Side-chain replacements in an antibody Fv designed against a Cesiribacter PepSY-like protein

The target is a putative beta-lactamase-inhibitor-like, PepSY-like domain-containing protein from Cesiribacter.

Target sequence: MMKSSMLLLSVLFLSAFSCQDELAQKDVPEPVVAGLAATFPEASQVEWEKEGDNYEAEFMLNSLEHEALLNASGSVLKYKHELAVPDLPEAVAAAIQQHYPDRQISDPEKLHQEDQMYYQVELENESEEIKLVFAENGQEQKEAVYWD

Starting Fv, numbered sequentially along each chain: VH: EVQLQQSGPELVQPGASVKISCKTSGYTPKSPHMHWVKQSHGKSLEWIGGIFHKDDEISYKQSFKDKATLTVDKSSSTAYMELNSLTSEDSAVYYCATSDMDYWGQGTLVTVSA VL: DILLTQSPAILSVSPGERVSFSCRASQSEVQGMHWFQQRINGSPRLLIEYARFRLSGIPSRFSGSGSGTDFTLTINSVESEDIADYYCQQSGEYRLTFGSGTKLEIK

The two are predicted to dock like this:
Amino acid sequence: MMKSSMLLLSVLFLSAFSCQDELAQKDVPEPVVAGLAATFPEASQVEWEKEGDNYEAEFMLNSLEHEALLNASGSVLKYKHELAVPDLPEAVAAAIQQHYPDRQISDPEKLHQEDQMYYQVELENESEEIKLVFAENGQEQKEAVYWD
Amino acid sequence: EVQLQQSGPELVQPGASVKISCKTSGYTPKSPHMHWVKQSHGKSLEWIGGIFHKDDEISYKQSFKDKATLTVDKSSSTAYMELNSLTSEDSAVYYCATSDMDYWGQGTLVTVSA
Amino acid sequence: DILLTQSPAILSVSPGERVSFSCRASQSEVQGMHWFQQRINGSPRLLIEYARFRLSGIPSRFSGSGSGTDFTLTINSVESEDIADYYCQQSGEYRLTFGSGTKLEIK
């Protein structure tokens, strides 16, 4: 496992993609590039990856790392951005404290999907981490697939 | 759900200062990232400034740089805005809001008496 | 600062009608357009972010569209609880501004 220097690269938006999955911008369909720019006009440091028939973009916006999934027509299907731990809703923080009191919250994210807001977290102890999804009201979404 | 509780209404004299608080409810103390917004009676919303960047940098609208001072008390999970040298033009409702502006306080009415 | 001009200032409609709120930016470098509802004596409520994405709990009768300088909020069948002021807001690192607002009245 790489040390703190890889965490600094994560601040620079590189840790979510492998080199094997990254697309050059010239290989991304024009409607997809245009769709991202139309939705997030100030997106910067954009890196692309193909995801099945769709495209993932990692980018900086408002000094925060963002990720969006677009279809080939340029429609944004879902998006997320990093959070600071204090920005988690109290209901989510309380649920974590109640049900996972021996774990630390890392890498919290706010996810928009299908007209709903969700909160993704990694919970760590000395030996392992688990990845969980919560609704705004603190309800754990046990059937949800964590979006890496 | 995030709950932002603001301090109560203020009636003050011209030239005075006022300090408005905005506290996040909850069990765990935290450093709240907040925006502050002014709404004069019958008028639109006006952004004042905020502490909402990842590095806790304070940003102000230029017109409020000499009027407002934003601070945070991490131990109490409370954000503060102090308004100085009050005039009748400062009479308004003042709101705090979270970084994405998806949660807002109830507002604090400040009335600067003649 | 980017000026956001909302028109008209007042919309007066009957229940069940479709209404549209217009927001025009003075510059095309808008960093994201968001829509708020404010009922009388209430705090602003975020309805839609990034022009078209509804927040949790926002009824599907609300929708947003637009890009560049022209943005629209639509209520496809107005209900009495929708009586409120509506504001557009652009976000930016240091340049958040709100539109002038549109008041929705029900006849």

All structures and binding effects described here are computed, not measured.

1. The first step is light F53H in CDR-L2, where the phenylalanine rests against target T39, V76, Y79 and H112. Predicted affinity decreases sharply. Histidine keeps the other contacts but loses T39, suggesting that a smaller, more polar ring suits this patch poorly.

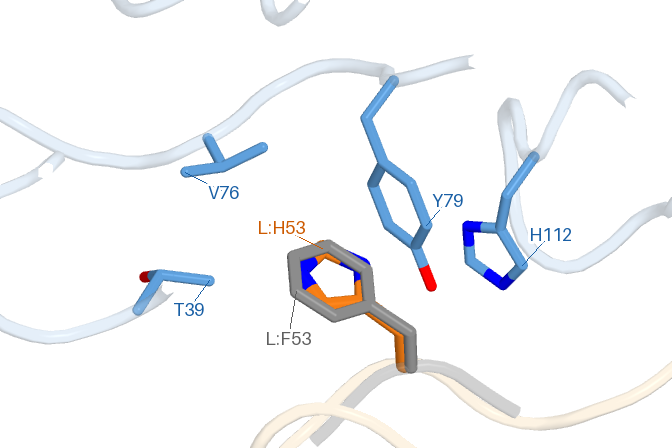
Light F53H beside target T39, V76, Y79 and H112, with the old side chain gray, the new one orange and target residues blue. The close-ups each come from a single predicted structure, whose polar contacts are dashed; the text follows the consensus of the predictions, so the two can differ.

2. Light F53L puts an aliphatic side chain in place of the same ring. The replacement is predicted to be damaging. Leucine reaches target T39 and Y79 but not V76 or H112, so hydrophobicity without the ring's breadth seems insufficient.

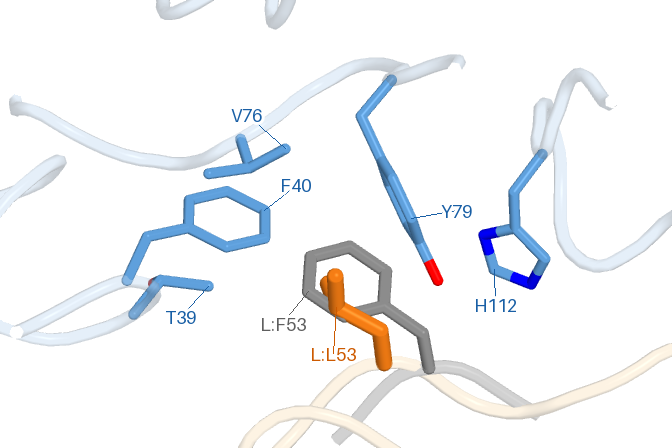
Light F53L with target T39, F40, V76, Y79 and H112.

3. Light S56D replaces a CDR-L2 serine that hydrogen-bonds to target Q116 and the backbone of M117. Predicted affinity decreases. Aspartate touches both residues without those bonds, and light R54 loses its packing against target D115. The missing hydroxyl and a negative charge near target E136 probably both count against it.

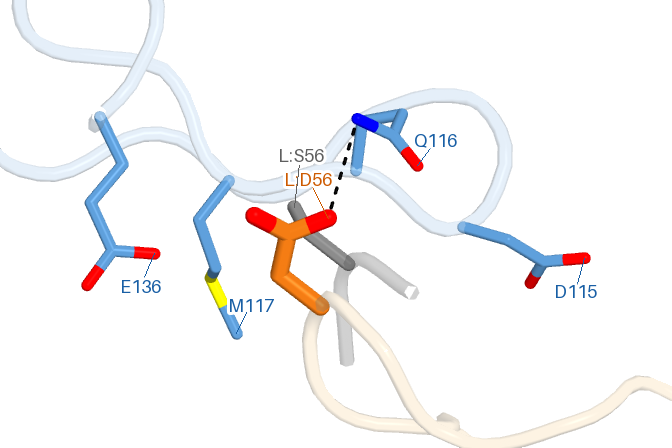
Light S56D with target D115, Q116, M117 and E136.

4. Light Y50A removes a CDR-L2 ring that lies against target F40, L61 and Y79. This is predicted to be severely damaging. The complex can no longer be modelled with confidence, which suggests that the ring helps anchor the Fv on this hydrophobic cluster.

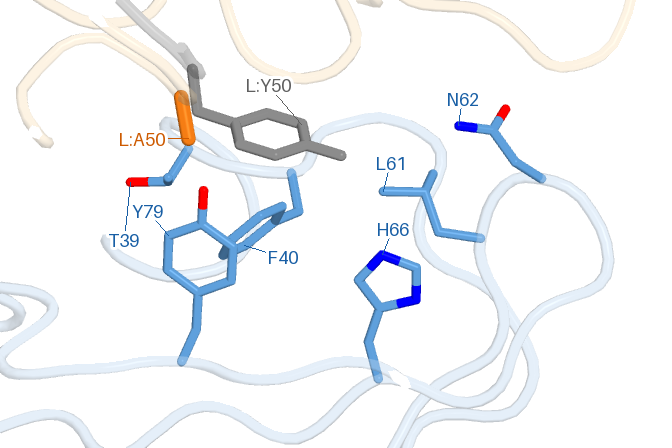
Light Y50A with target F40, L61, Y79 and neighbouring residues.

5. This step pairs heavy D102R in CDR-H3 with light L55G in CDR-L2. The aspartate forms a salt bridge with target K110, and the leucine contacts target M117. Together the replacements decrease predicted affinity. Arginine pairs with target E136 but sits near the like-charged K110, while glycine only grazes M117. Light E49 picks up contacts with K110 and M117, and heavy D100 loses its hydrogen bond to target H81. Either repulsion or lost packing could be responsible.

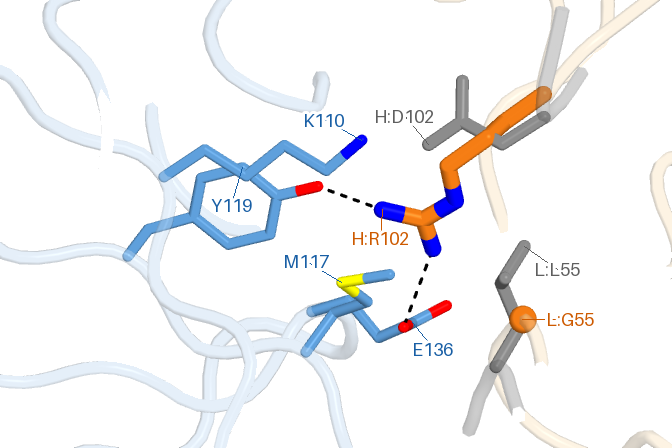
Heavy D102R and light L55G with target K110, M117, Y119 and E136.

6. Heavy G26H adds a side chain in CDR-H1, where glycine just brushes target E90. The replacement is predicted to be advantageous and enters the parent sequence. Histidine makes no stable target contact, but heavy Q3 and Y103 now meet target P89, and heavy S25 meets E90. The benefit may come indirectly, from how the loop settles.

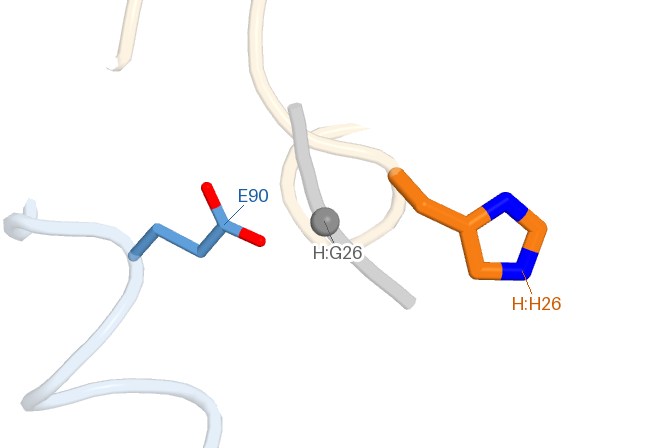
Heavy G26H near target E90.

7. Heavy H26M replaces that non-contacting histidine, and heavy H53L replaces a CDR-H2 histidine touching target S63. The pair is predicted to be tolerated, with no clear gain, so the parent sequence stands. Methionine skims target E90 and leucine contacts target L64, possibly an even exchange.

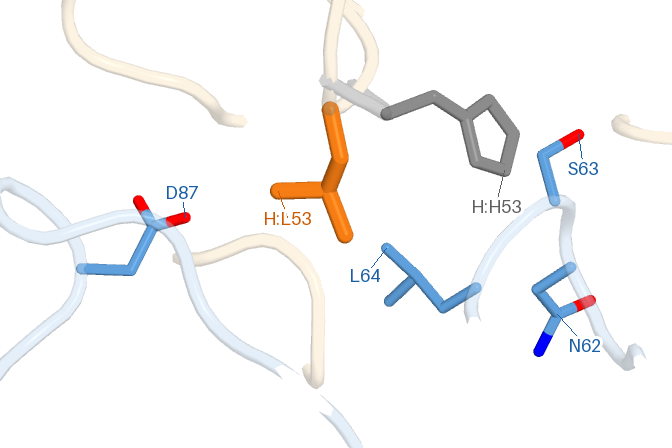
Heavy H53L with target N62, S63, L64 and D87.

8. Heavy T28G in CDR-H1 accompanies light G32S in CDR-L1. The threonine has marginal contact with target V85 and P86, and the glycine has no steady partner. Predicted affinity increases, and both replacements are carried forward. The new glycine and serine only graze target P86 and P41, respectively. Light V30 gains contact with P41, while heavy Q3, heavy K30 and light Q31 lose some packing. These contacts do not explain the gain or assign it to either replacement.

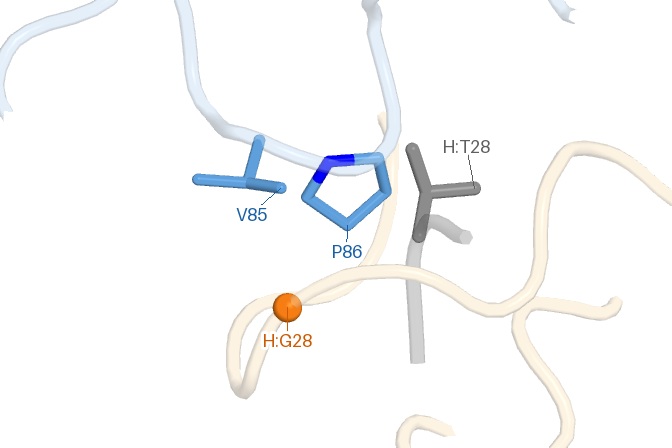
Heavy T28G near target V85 and P86, with the old binder laid onto the new pose.

9. Heavy D100Y is combined with light F53L. The CDR-H3 aspartate hydrogen-bonds to target H81 and forms a salt bridge with K110, while the phenylalanine covers target T39, V76, Y79 and H112. Predicted affinity decreases steeply. Tyrosine lies against target L64 and H81 without either polar bond, and leucine misses V76. Light F53L alone cost less in an earlier parent sequence, so losing the carboxylate may add to the damage.

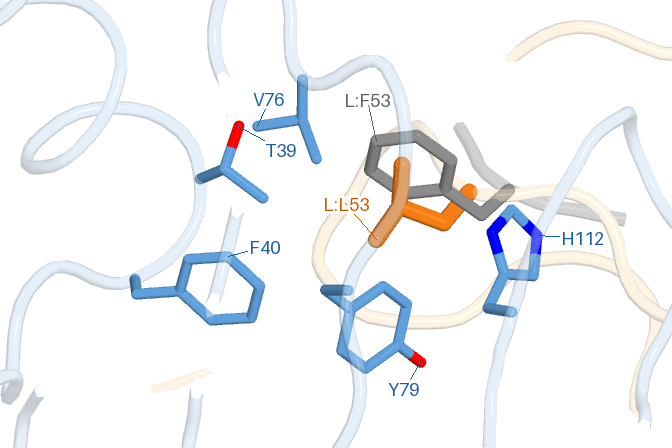
Light F53L with target T39, F40, V76, Y79 and H112.

10. Light Y50I exchanges the ring on target F40, L61 and Y79 for a branched side chain. It is predicted to be highly damaging. Isoleucine touches target T39, F40 and Y79 but misses L61. Taken with the alanine result, this suggests that the site needs tyrosine's reach and flat surface.

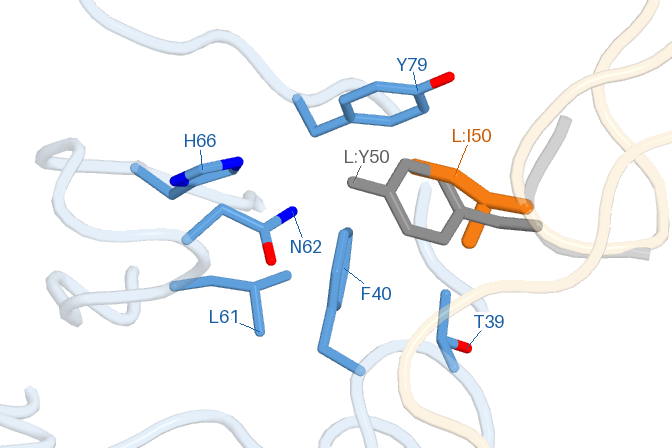
Light Y50I with target T39, F40, L61, Y79 and neighbouring residues.

11. Light V30T introduces a hydroxyl where a CDR-L1 valine contacts target P41. Predicted affinity increases, and threonine joins the parent sequence. The P41 contact persists, and heavy H53 now meets target L64. A similarly shaped but more polar residue may suit this spot, although no new hydrogen bond to the target accounts for the gain.

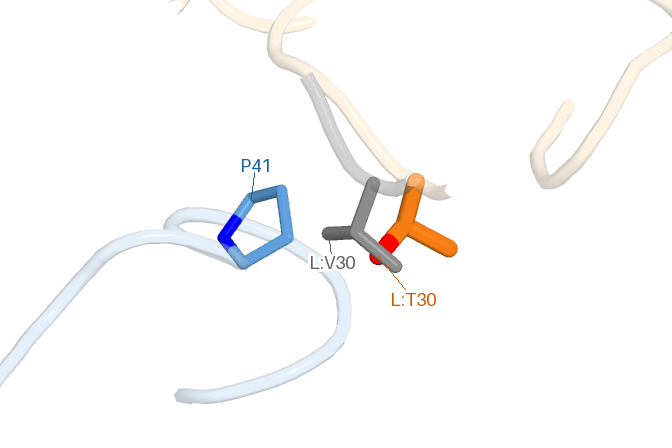
Light V30T beside target P41.

12. Heavy Y103W and light F53Y enlarge two aromatic residues: the CDR-H3 tyrosine hydrogen-bonded to target E136, and the phenylalanine on target T39, V76, Y79 and H112. A large decrease in predicted affinity follows. Tryptophan touches target P89 and E136 without the hydrogen bond, and the new tyrosine misses V76. The Fv shifts, forming other contacts but losing backbone hydrogen bonds that, in the parent sequence, join heavy G28 to target E90 and heavy K30 to target P86. Either replacement could drive this movement.

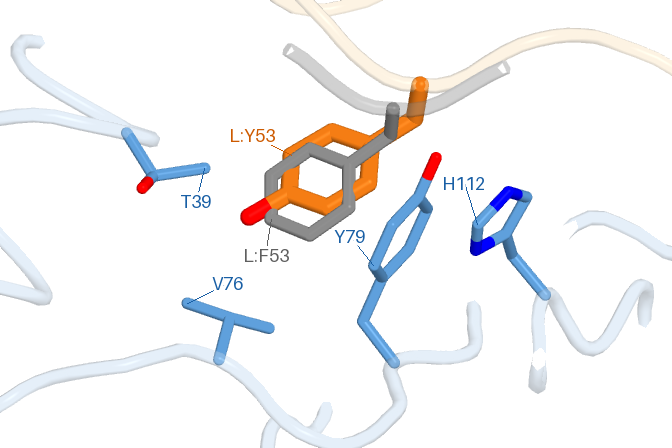
Light F53Y with target T39, V76, Y79 and H112.

13. Light F53H returns in the current parent sequence, where phenylalanine has the same four target neighbours. It is again predicted to be strongly damaging. Histidine retains only target Y79 and H112, the Fv moves, and the same CDR-H1 backbone bonds disappear. The phenyl ring may thus help position the whole antibody.

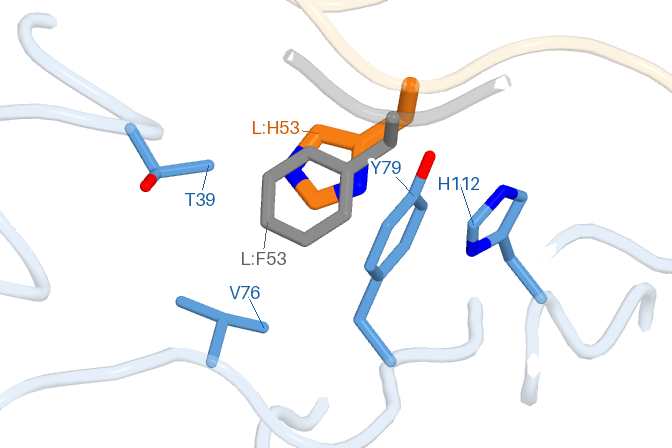
Light F53H with target T39, V76, Y79 and H112.

14. Light S91R lengthens a CDR-L3 residue that scarcely reaches target E42. Predicted affinity is essentially unchanged, and the parent sequence is retained. Arginine stays marginal and forms no salt bridge. The CDR-H1 backbone bonds are lost here too, perhaps offset by new contacts of heavy S25 with target E90 and heavy Y103 with target P89.

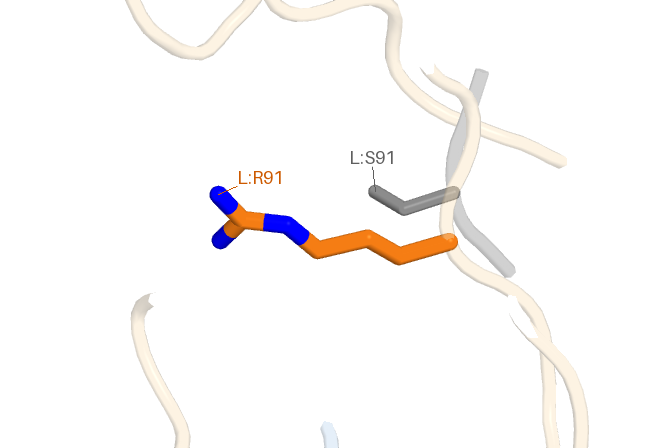
Light S91R, with no target residue close enough to be drawn.

15. Heavy D100E lengthens the acid that engages target H81 and K110, while light F53E puts a charge in place of the ring on target T39, V76, Y79 and H112. The combination is predicted to be severely damaging. No reliable arrangement of the complex emerges. A carboxylate on the largely nonpolar patch is a plausible cause, but the two effects cannot be separated.

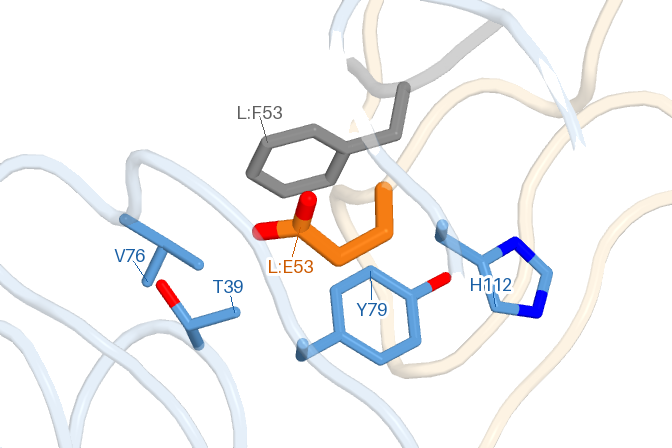
Light F53E with target T39, V76, Y79 and H112.

16. Light S56L replaces the serine that touches target Q116 and hydrogen-bonds to the M117 backbone. Predicted affinity decreases greatly. Leucine makes only glancing contacts with target D115, Q116, M117 and E136. Like aspartate, it loses the backbone bond, suggesting a need for a small hydrogen-bond donor.

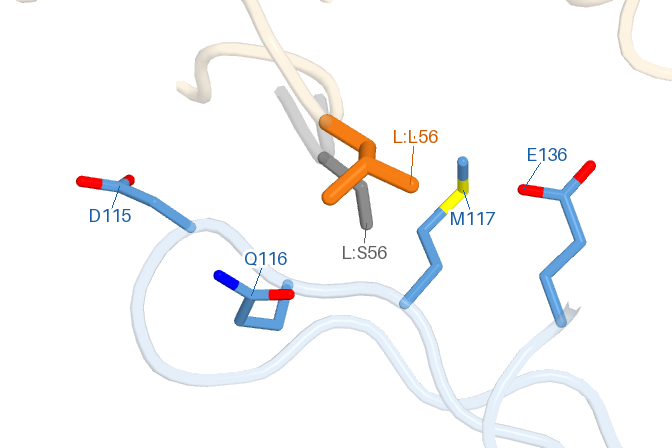
Light S56L with target D115, Q116, M117 and E136.

The best design emerges from step 11 and carries heavy G26H and T28G with light V30T and G32S. Its interface is modelled confidently, and its predicted affinity is far above that of the starting Fv.

Final sequence: VH: EVQLQQSGPELVQPGASVKISCKTSHYGPKSPHMHWVKQSHGKSLEWIGGIFHKDDEISYKQSFKDKATLTVDKSSSTAYMELNSLTSEDSAVYYCATSDMDYWGQGTLVTVSA VL: DILLTQSPAILSVSPGERVSFSCRASQSETQSMHWFQQRINGSPRLLIEYARFRLSGIPSRFSGSGSGTDFTLTINSVESEDIADYYCQQSGEYRLTFGSGTKLEIK

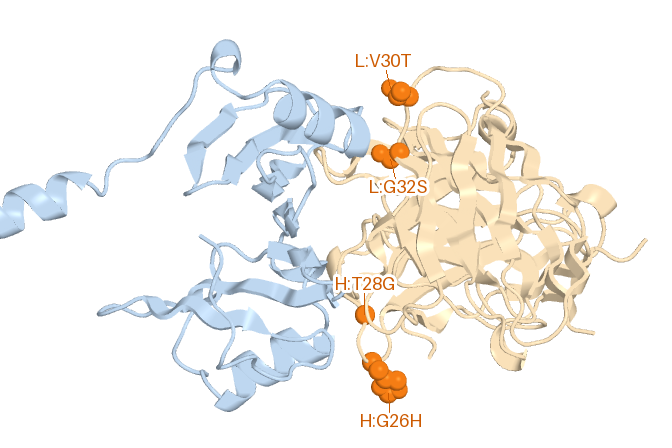
The whole final complex, with the target pale blue, the binder pale orange and side chains that differ from the start as orange spheres.

Against this target, the predictions favor an aromatic core in CDR-L2: light Y50 on target F40, L61 and Y79, and light F53 on target T39, V76, Y79 and H112. They also favor the small hydroxyl side chain of light S56 beside the target M117 backbone. Smaller or aliphatic substitutes for the rings, and acidic or bulky substitutes for the serine, are best avoided.

Around this core, the favored design has heavy D100 and D102 pairing with target K110 and heavy Y103 hydrogen-bonding to target E136, although these positions were altered only in combinations. Light E49 bonds to target Y79 and light R54 to target D115, but neither was varied. The predicted gains come from outside the core, with heavy H26 and G28 in the loop that runs along target P86 to A91, and the small polar light T30 and S32 near target P41.